Designing a minibinder for a Pedobacter DUF4251 protein

The target is a DUF4251 domain-containing protein from Pedobacter.

Target sequence: MKYHLLAIMTISIFFGCSNAAKEDQKNELGYFDLKSYFHKEAGRLKKNNPFVEKTVLINADAETKKVQIPDWATELAMFANADINRASWKGLFSIQKNEDEEVYISSNDKVPVKKVTVNKHLNQVSSIQIIVTNVNSLYSSTDTLSYFPDSLYLINKTQNIRLLPGKHYQVIGKILK

Starting binder sequence: MKKKKKKKFKKLMKELFKEFGEPENYTEEELEDFLDSIDDDVDDLIEFLKKVLEEPKQLLRGIKD

The predicted pose of the binder on its target:
């Protein structure tokens, strides 16, 4: 039986134990909703249809073009897919929240989303940073994702396959105006 | 790793070499030792590596179609 499932049921049943109330933030099941946030952002950016100065770097090879993004939902999919509100991951994040910042960290090997940082200003998101790591016996990758509304999105991806040279990808999208 | 699965995996490694580059300092013995050390189900690993080869293509949209 999964501990996070039991932790919720246990905390509810263990209810009379006051100090478990701090972990009730986890029982809200309402971690920052990356999926909903980036779905809304994709819709907003689709309507605005801004020009983007997009740079793609593969190892040392870089190319930049000024484009309009045909599908913002796809462009921001890596951010939306880093959703941490999965039932199997319940209780596997340490959480620090205040008015200006939400930080979620997991050291559990079964959770690929290792860190989510949401910075806020006047109750609006000012930036989101996400770290995703995938590892097995042959492969490792690290994704570092950064988003600044109406300003910039950054994607860094490293891939290593045993015995092979590594690859590094970077996307820099400067949102114009 | 069984002989038939070694052949299947070696074919995939040739595709990986094209995409990622060749390892600079390996021998046939080192390759065989590596293949013998793999604990994972080879078919699952091959399918995973095919996805790894496809995954970055979406990052290149609008630039390197």
């Amino acid at each position: 039986m999964k501990y996070h499932l039991l932790a919720i049921m246990t905390i509810s049943i263990f209810f009379g134990c006051s100090n478990a109330a701090k972990e009730d933030q986890k029982n809200e099941l309402g971690y920052f909703d990356l999926k909903s946030y980036f779905h809304k952002e994709a819709g907003r950016l689709k309507k605005n249809n801004p020009f983007v100065e997009k740079t793609v770097l593969i190892n040392a090879d870089a190319e930049t073009k000024k484009v309009q993004i045909p599908d913002w939902a796809t462009e921001l999919a890596m951010f939306a897919n880093a959703d941490i509100n999965r039932a199997s991951w319940k209780g596997l994040f340490s959480i620090q929240k205040n008015e200006d910042e939400e930080v979620y960290i997991s050291s559990n090997d079964k959770v690929p989303v290792k860190k989510v940082t949401v910075n806020k200003h006047l109750n609006q998101v000012s930036s989101i940073q996400i770290i995703v790591t995938n590892v097995n016996s042959l492969y490792s990758s690290t994704d570092t994702l950064s988003y600044f509304p109406d300003s910039l999105y950054l994607i860094n991806k490293t891939q290593n396959i045993r015995l092979l040279p590594g690859k590094h990808y970077q996307v820099i999208g400067k949102i114009l105006k | 790793m069984k002989k038939k699965k070694k052949k299947k995996f070696k074919k995939l490694m040739k595709e990986l070499f094209k995409e990622f580059g060749e390892p600079e300092n390996y021998t046939e013995e080192e390759l065989e030792d590596f293949l013998d050390s793999i604990d994972d189900d080879v078919d699952d690993l091959i399918e995973f590596l095919k996805k790894v080869l496809e995954e970055p293509k979406q990052l290149l949209r609008g630039i390197k179609d």

Every structure and outcome here reflects a computed prediction of the interface, and none is a laboratory measurement.

1. How does binding shift, if at all, with phenylalanine in place of the binder's Leu31 and leucine in place of its Phe34? Result: Predicted binding hardly shifts, so the starting design stays. In helix 2, Leu34 covers the target's Leu138, Arg162 and Leu163 just as phenylalanine does, suggesting that this patch needs no aromatic ring. Phe31 finds no lasting partner.

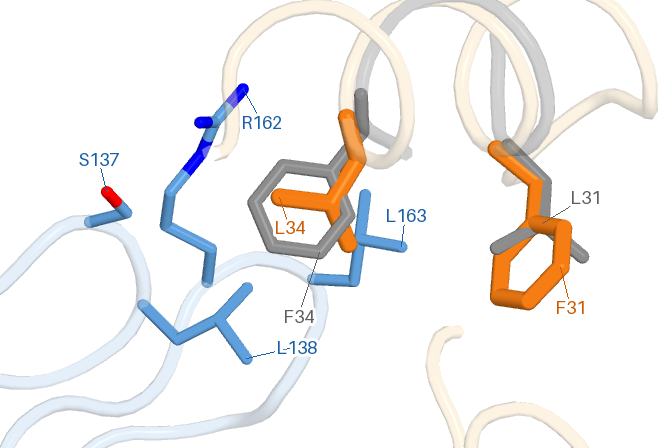
Leucine in place of Phe34 and phenylalanine in place of Leu31, with the old binder overlaid on the new pose: old side chains gray, new ones orange, and target Leu138, Arg162 and Leu163 blue. Each close-up shows one of several predicted models, with close polar atoms joined by dashes; the discussion ignores those that don't recur across predictions.

2. Is binding increased, decreased or unchanged with glutamate in place of both Lys3 and Asp40, and leucine in place of Phe34? Result: Increased, by prediction, making this the best design so far. In the binder's loop, Asp40 only grazes the target's Ser137, whereas the longer Glu40 hydrogen-bonds to its backbone and side chain. That reach is a likely explanation, though untested alone, since Leu34 keeps the same partners and position 3 has none.

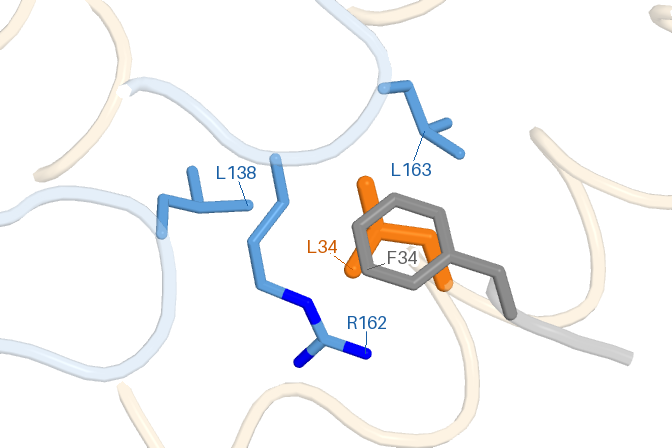
Leucine in place of Phe34, beside target Leu138, Arg162 and Leu163.

3. Does binding rise with tyrosine in place of Phe17 and methionine in place of Leu31? Result: No, predicted binding stays about flat, and neither change is kept. In helix 1, Tyr17 retains the target's Leu164 but lets go of its Leu163. Met31, like the leucine before it, only skims the target.

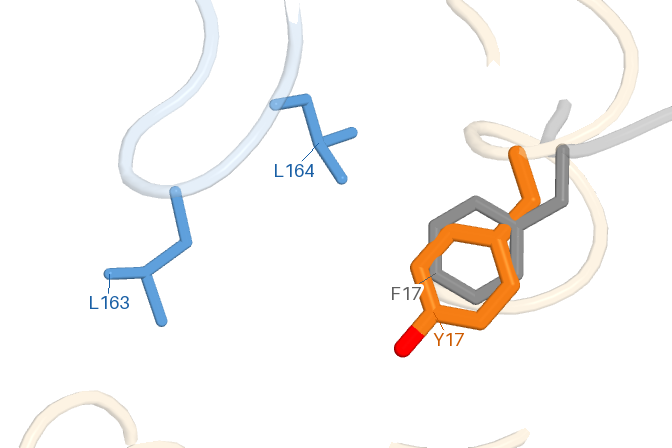
Tyrosine in place of Phe17, beside target Leu163 and Leu164.

4. Does it help or hurt to put alanine in place of Met13, proline in place of Glu40 and threonine in place of Lys64? Result: It hurts predicted binding, and the mutant is dropped. Ala13 no longer reaches the target's Leu164, and Pro40 loses the hydrogen bonds to its Ser137. Thr64 gives up packing on the target's Ile58 and salt bridges to its Asp61 and Glu63. Any of these losses could matter.

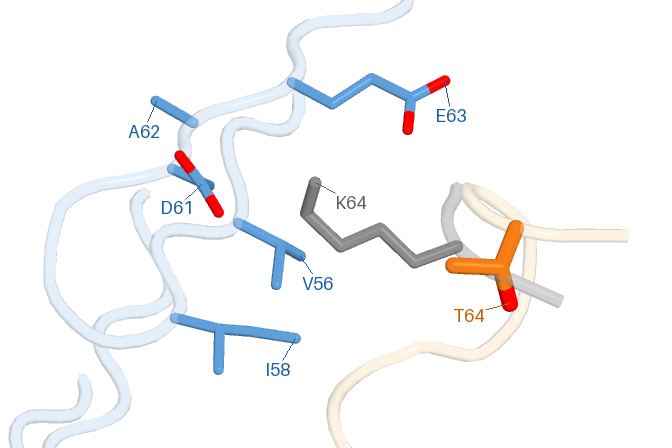
Threonine in place of Lys64, near target Ile58, Asp61 and Glu63.

5. Would you keep a mutant with leucine in place of Val52, methionine in place of Leu59 and glycine in place of Arg61? Result: Drop it; predicted binding suffers. Leu52 adds the target's Ile161 but loses a backbone hydrogen bond to its Gln159. Met59 trades the target's Lys54, Ile155 and Val171 for Lys157 and Tyr169. Gly61 keeps its backbone bond to target Lys54 but leaves target Thr74, and may loosen the binder's tail.

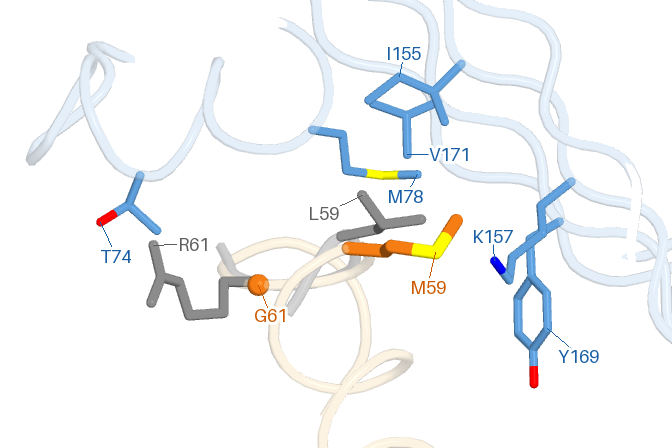
Methionine in place of Leu59 and glycine in place of Arg61, near target Thr74, Ile155, Lys157, Tyr169 and Val171.

6. Which way, if any, does binding shift with methionine in place of Glu40 and phenylalanine in place of Leu53? Result: It shifts downward in the prediction, so neither change stays. Phe53 holds the target's Ile161 and adds its Leu164, but Met40 cannot reproduce glutamate's hydrogen bonds to target Ser137. The extra packing may be too little to compensate.

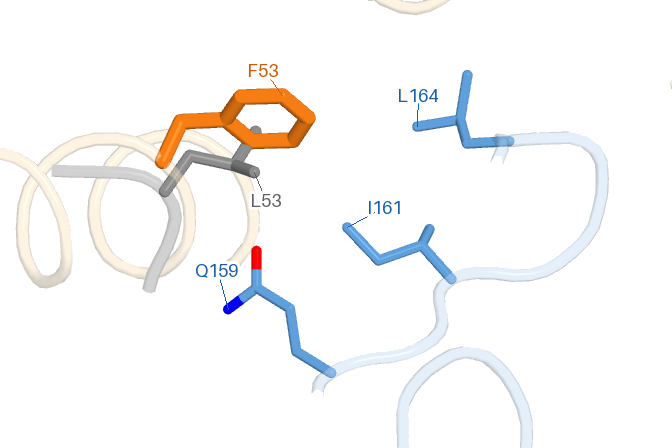
Phenylalanine in place of Leu53, beside target Gln159, Ile161 and Leu164.

7. How would you classify the effect of lysine in place of Glu40, isoleucine in place of Leu45 and alanine in place of Leu49? Result: Predicted binding is greatly decreased, and the mutant is discarded. The old residues meet the target's Ser137, Leu138 and Ile161, respectively. The mutant cannot be placed reliably, so no contacts explain the fall, though the charge reversal and lost hydrophobic bulk are plausible causes.

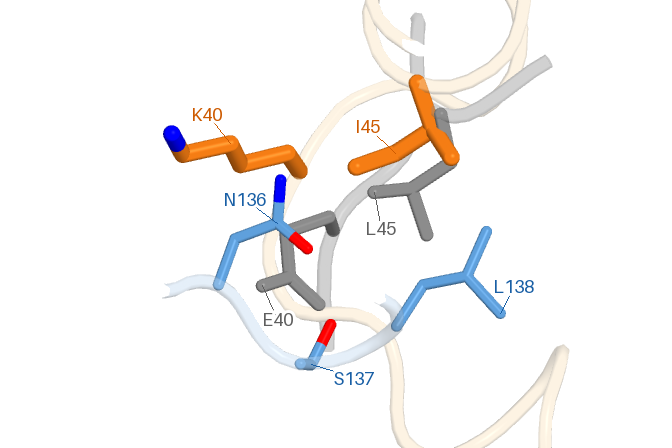
Isoleucine in place of Leu45 and lysine in place of Glu40, with target Asn136, Ser137 and Leu138.

8. Does binding rise with histidine in place of Phe20 and valine in place of Leu34? Result: Yes, predicted binding rises, and this becomes the best design so far. His20 keeps the target's Lys167 and adds its Leu164, while the smaller Val34 releases the target's Leu138 but holds Arg162 and Leu163. The binder's Leu16 and Glu22 also settle against target Ile161 and Pro165. A better fit around this target loop seems likely, though neither change can be credited alone.

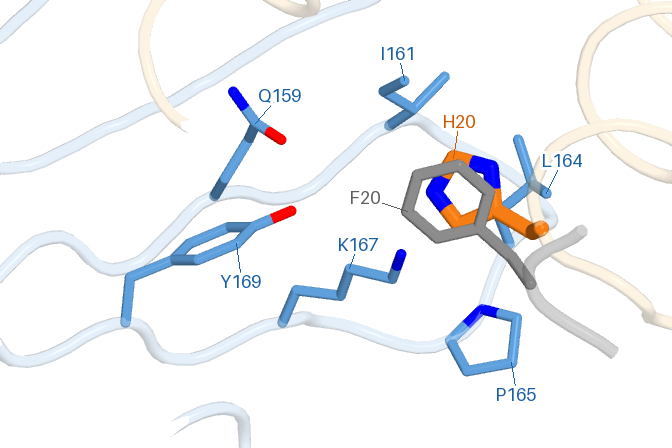
Histidine in place of Phe20, near target Ile161, Leu164, Pro165 and Lys167.

9. Does it help or hurt to put glutamine in place of both Leu53 and Ile63, and asparagine in place of Gln58? Result: It hurts predicted binding badly, and nothing is kept. Gln53 loses the target's Ile161. Gln63 still rests on the target's Lys54 and Val56 but loses its Glu63 and Lys65, including a backbone hydrogen bond. Position 58 is marginal to begin with, so the polar replacements for hydrophobic side chains are the likelier cause.

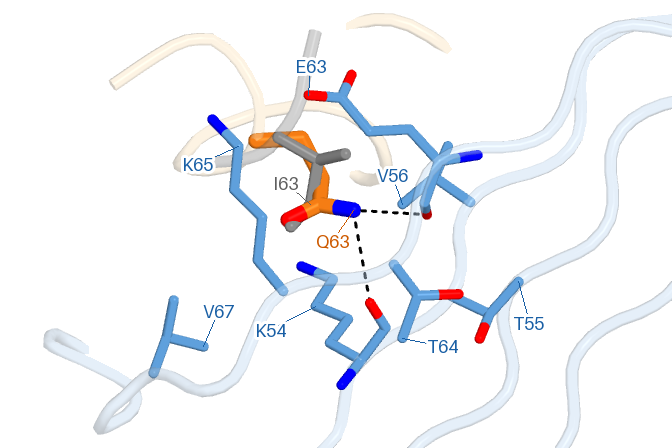
Glutamine in place of Ile63, near target Lys54, Val56, Glu63 and Lys65.

10. Would you keep a mutant with leucine in place of both Val34 and Ile63, and glycine in place of Leu60? Result: Drop it; predicted binding suffers severely. Leu60 lies against Val56 and Ile58 on a target strand, and glycine removes that packing and may destabilize the end of helix 3. Leu63 also loses the target's Glu63. Leu34, which regains target Leu138, is tolerated in earlier designs and seems less suspect.

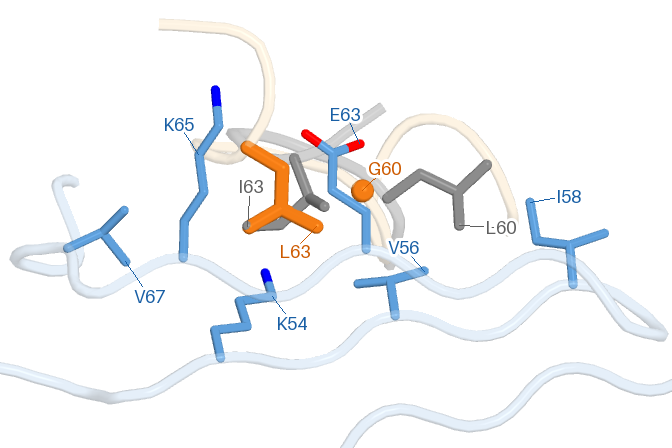
Leucine in place of Ile63 and glycine in place of Leu60, near target Val56, Ile58, Glu63 and Lys65.

11. How does binding shift, if at all, with tyrosine in place of Glu22 and proline in place of Glu30? Result: Modelled binding shifts downward, so both glutamates stay. Tyr22 keeps the target's Pro165 and Pro30 sits more firmly on its Leu163, but the binder's Met13 and Tyr26 lose that same leucine. Proline may disturb helix 2 and the packing around it.

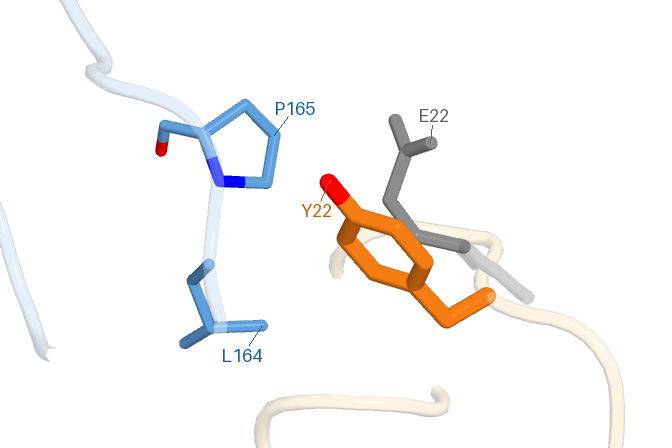
Tyrosine in place of Glu22, beside target Leu164 and Pro165.

12. Is binding increased, decreased or unchanged with threonine in place of Phe48, tryptophan in place of Leu49 and methionine in place of Pro56? Result: Sharply decreased in the prediction, and the mutant is set aside. Along helix 3, Thr48 and Met56 keep their predecessors' partners, while Trp49 moves from the target's Leu138 and Tyr139 to its Ile161. Tryptophan may be too bulky here, and threonine may cover target Tyr139 less well than a ring.

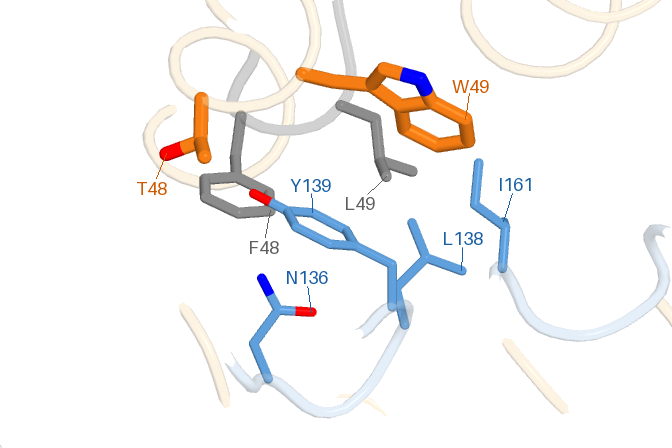
Tryptophan in place of Leu49 and threonine in place of Phe48, near target Leu138, Tyr139 and Ile161.

13. Does binding rise with methionine in place of Phe9, isoleucine in place of Glu30 and lysine in place of Leu45? Result: No, predicted binding stays roughly level, and the best design so far stands. Ile30 settles on the target's Leu163, and Lys45 lies along its Asn136, Leu138 and Tyr139, where the old residues make only glancing contact. Met9 slips back from target Leu138, so gains and losses may cancel.

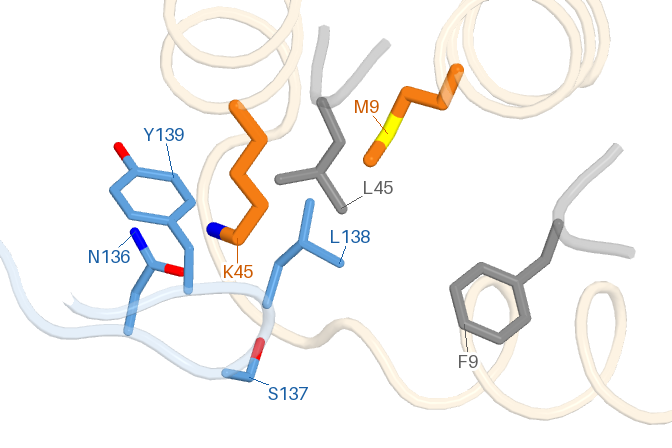
Lysine in place of Leu45 and methionine in place of Phe9, near target Asn136, Leu138 and Tyr139.

14. Does it help or hurt to put phenylalanine in place of both Tyr26 and Val34, and serine in place of Arg61? Result: It hurts predicted binding greatly, and the mutant is dropped. Beforehand, Tyr26 and Val34 share the target's Leu163, and Arg61 makes a backbone bond to its Lys54. No dependable pose emerges afterward, leaving the cause open. The starting design accommodates Phe34, so its size alone is an unlikely explanation.

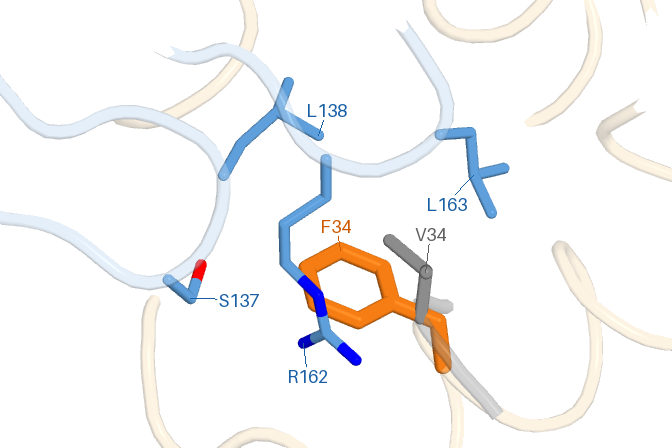
Phenylalanine in place of Val34, with the mutant overlaid on the earlier design's pose near target Leu138, Arg162 and Leu163.

15. Would you keep a mutant with tryptophan in place of Glu30, glutamate in place of Val34 and lysine in place of Gln58? Result: Drop it; predicted binding suffers heavily. Glu34 forms a salt bridge to the target's Arg162 and Trp30 leans on its Leu163, while Lys58 has no stable partner. However, the binder's Phe9, Leu16 and Phe17 all lose hydrophobic contacts. A charge at position 34 may cost more on this oily patch than the salt bridge returns.

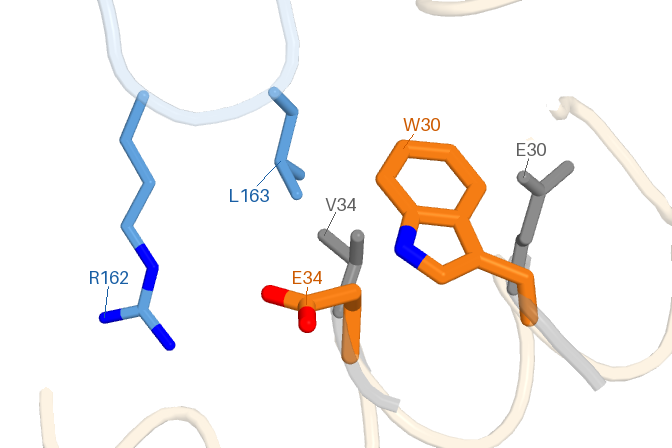
Glutamate in place of Val34 and tryptophan in place of Glu30, near target Arg162 and Leu163, with the old binder overlaid on the new pose.

16. How does binding shift, if at all, with histidine in place of both Phe48 and Lys51, and methionine in place of Leu59? Result: Predicted binding shifts strongly upward, giving a new best design so far. Met59 keeps leucine's backbone bond to the target's Lys54 and packing on its Met78, Ile155 and Val171, and adds its Lys157. His48 still meets target Tyr139, His51 has no steady partner, and the binder's Glu22 gains a salt bridge to target Lys167. Met59 also appears in the poorer mutant 5, so the credit goes to the combination.

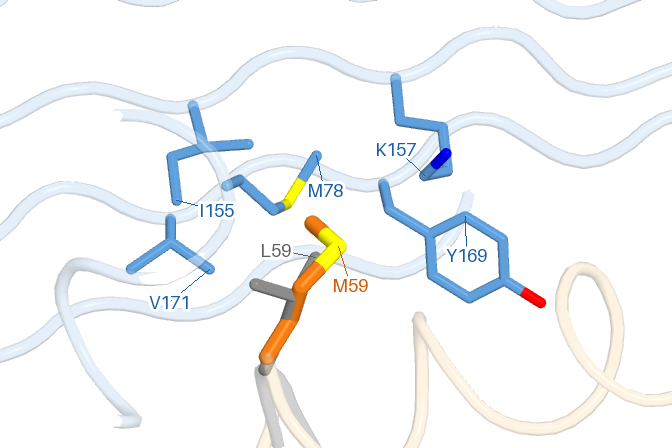
Methionine in place of Leu59, among target Met78, Ile155, Lys157 and Val171.

17. How would you classify the effect of leucine in place of Tyr26, tyrosine in place of Leu60 and glutamate in place of Asp65? Result: Predicted binding is greatly decreased, and none of the changes is kept. Leu26 still meets the target's Leu163, Tyr60 still covers its Val56 and Ile58, and position 65 stays free, so the local contacts do not explain the fall. Elsewhere, the binder's Glu22 loses its salt bridge and Phe17 leaves target Ile161, which may contribute.

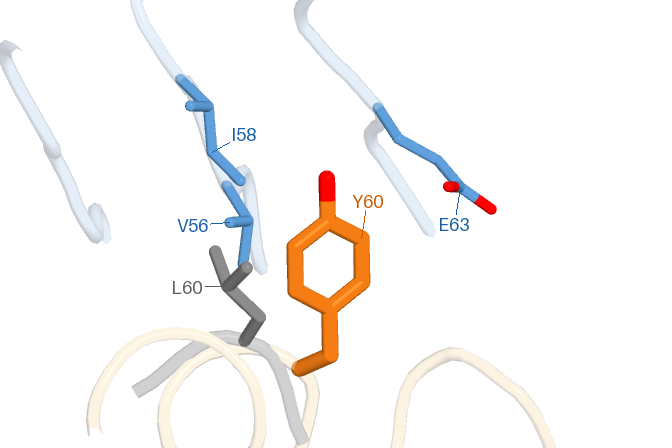
Tyrosine in place of Leu60, beside target Val56, Ile58 and Glu63.

The best design overall is mutant 16, which inherits changes from mutants 2 and 8. It differs from the start by Glu3, His20, Val34, Glu40, His48, His51 and Met59. Its interface is modelled with confidence, and it is predicted to bind far better than the starting design.

Final binder sequence: MKEKKKKKFKKLMKELFKEHGEPENYTEEELEDVLDSIDEDVDDLIEHLKHVLEEPKQMLRGIKD

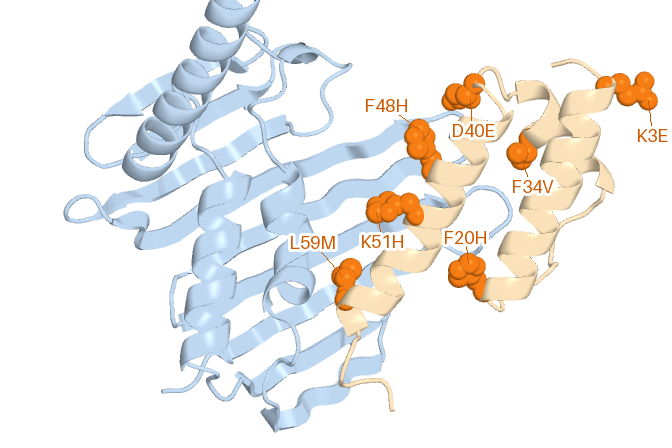
The whole final complex, with the target pale blue, the binder pale orange and the side chains that differ from the start as orange spheres.

So what does this target want? Because the changes come in groups, each preference is an inference. Around the target's Ile161, Leu163 and Leu164, the predictions favor hydrophobic cover from the binder's Met13, Phe17, Tyr26, Val34, Leu49, Val52 and Leu53. They also favor a ring at binder position 48 against target Tyr139. On the target's strands, they favor nonaromatic hydrophobic side chains: binder Met59 against target Ile155 and Val171, and binder Leu60 and Ile63 around target Val56.

The favored polar contacts run from binder Glu40 to target Ser137, from binder Glu22 to target Lys167, and through backbone bonds from binder Arg61 and Ile63 to target Lys54 and Lys65.

The predictions disfavor mutants that replace the binder's Tyr26, Glu40 or Arg61, put glutamine at 53 or 63 or glutamate at 34, or make 49 or 60 much smaller or larger. An added contact appears to count for little when the surrounding fit is lost.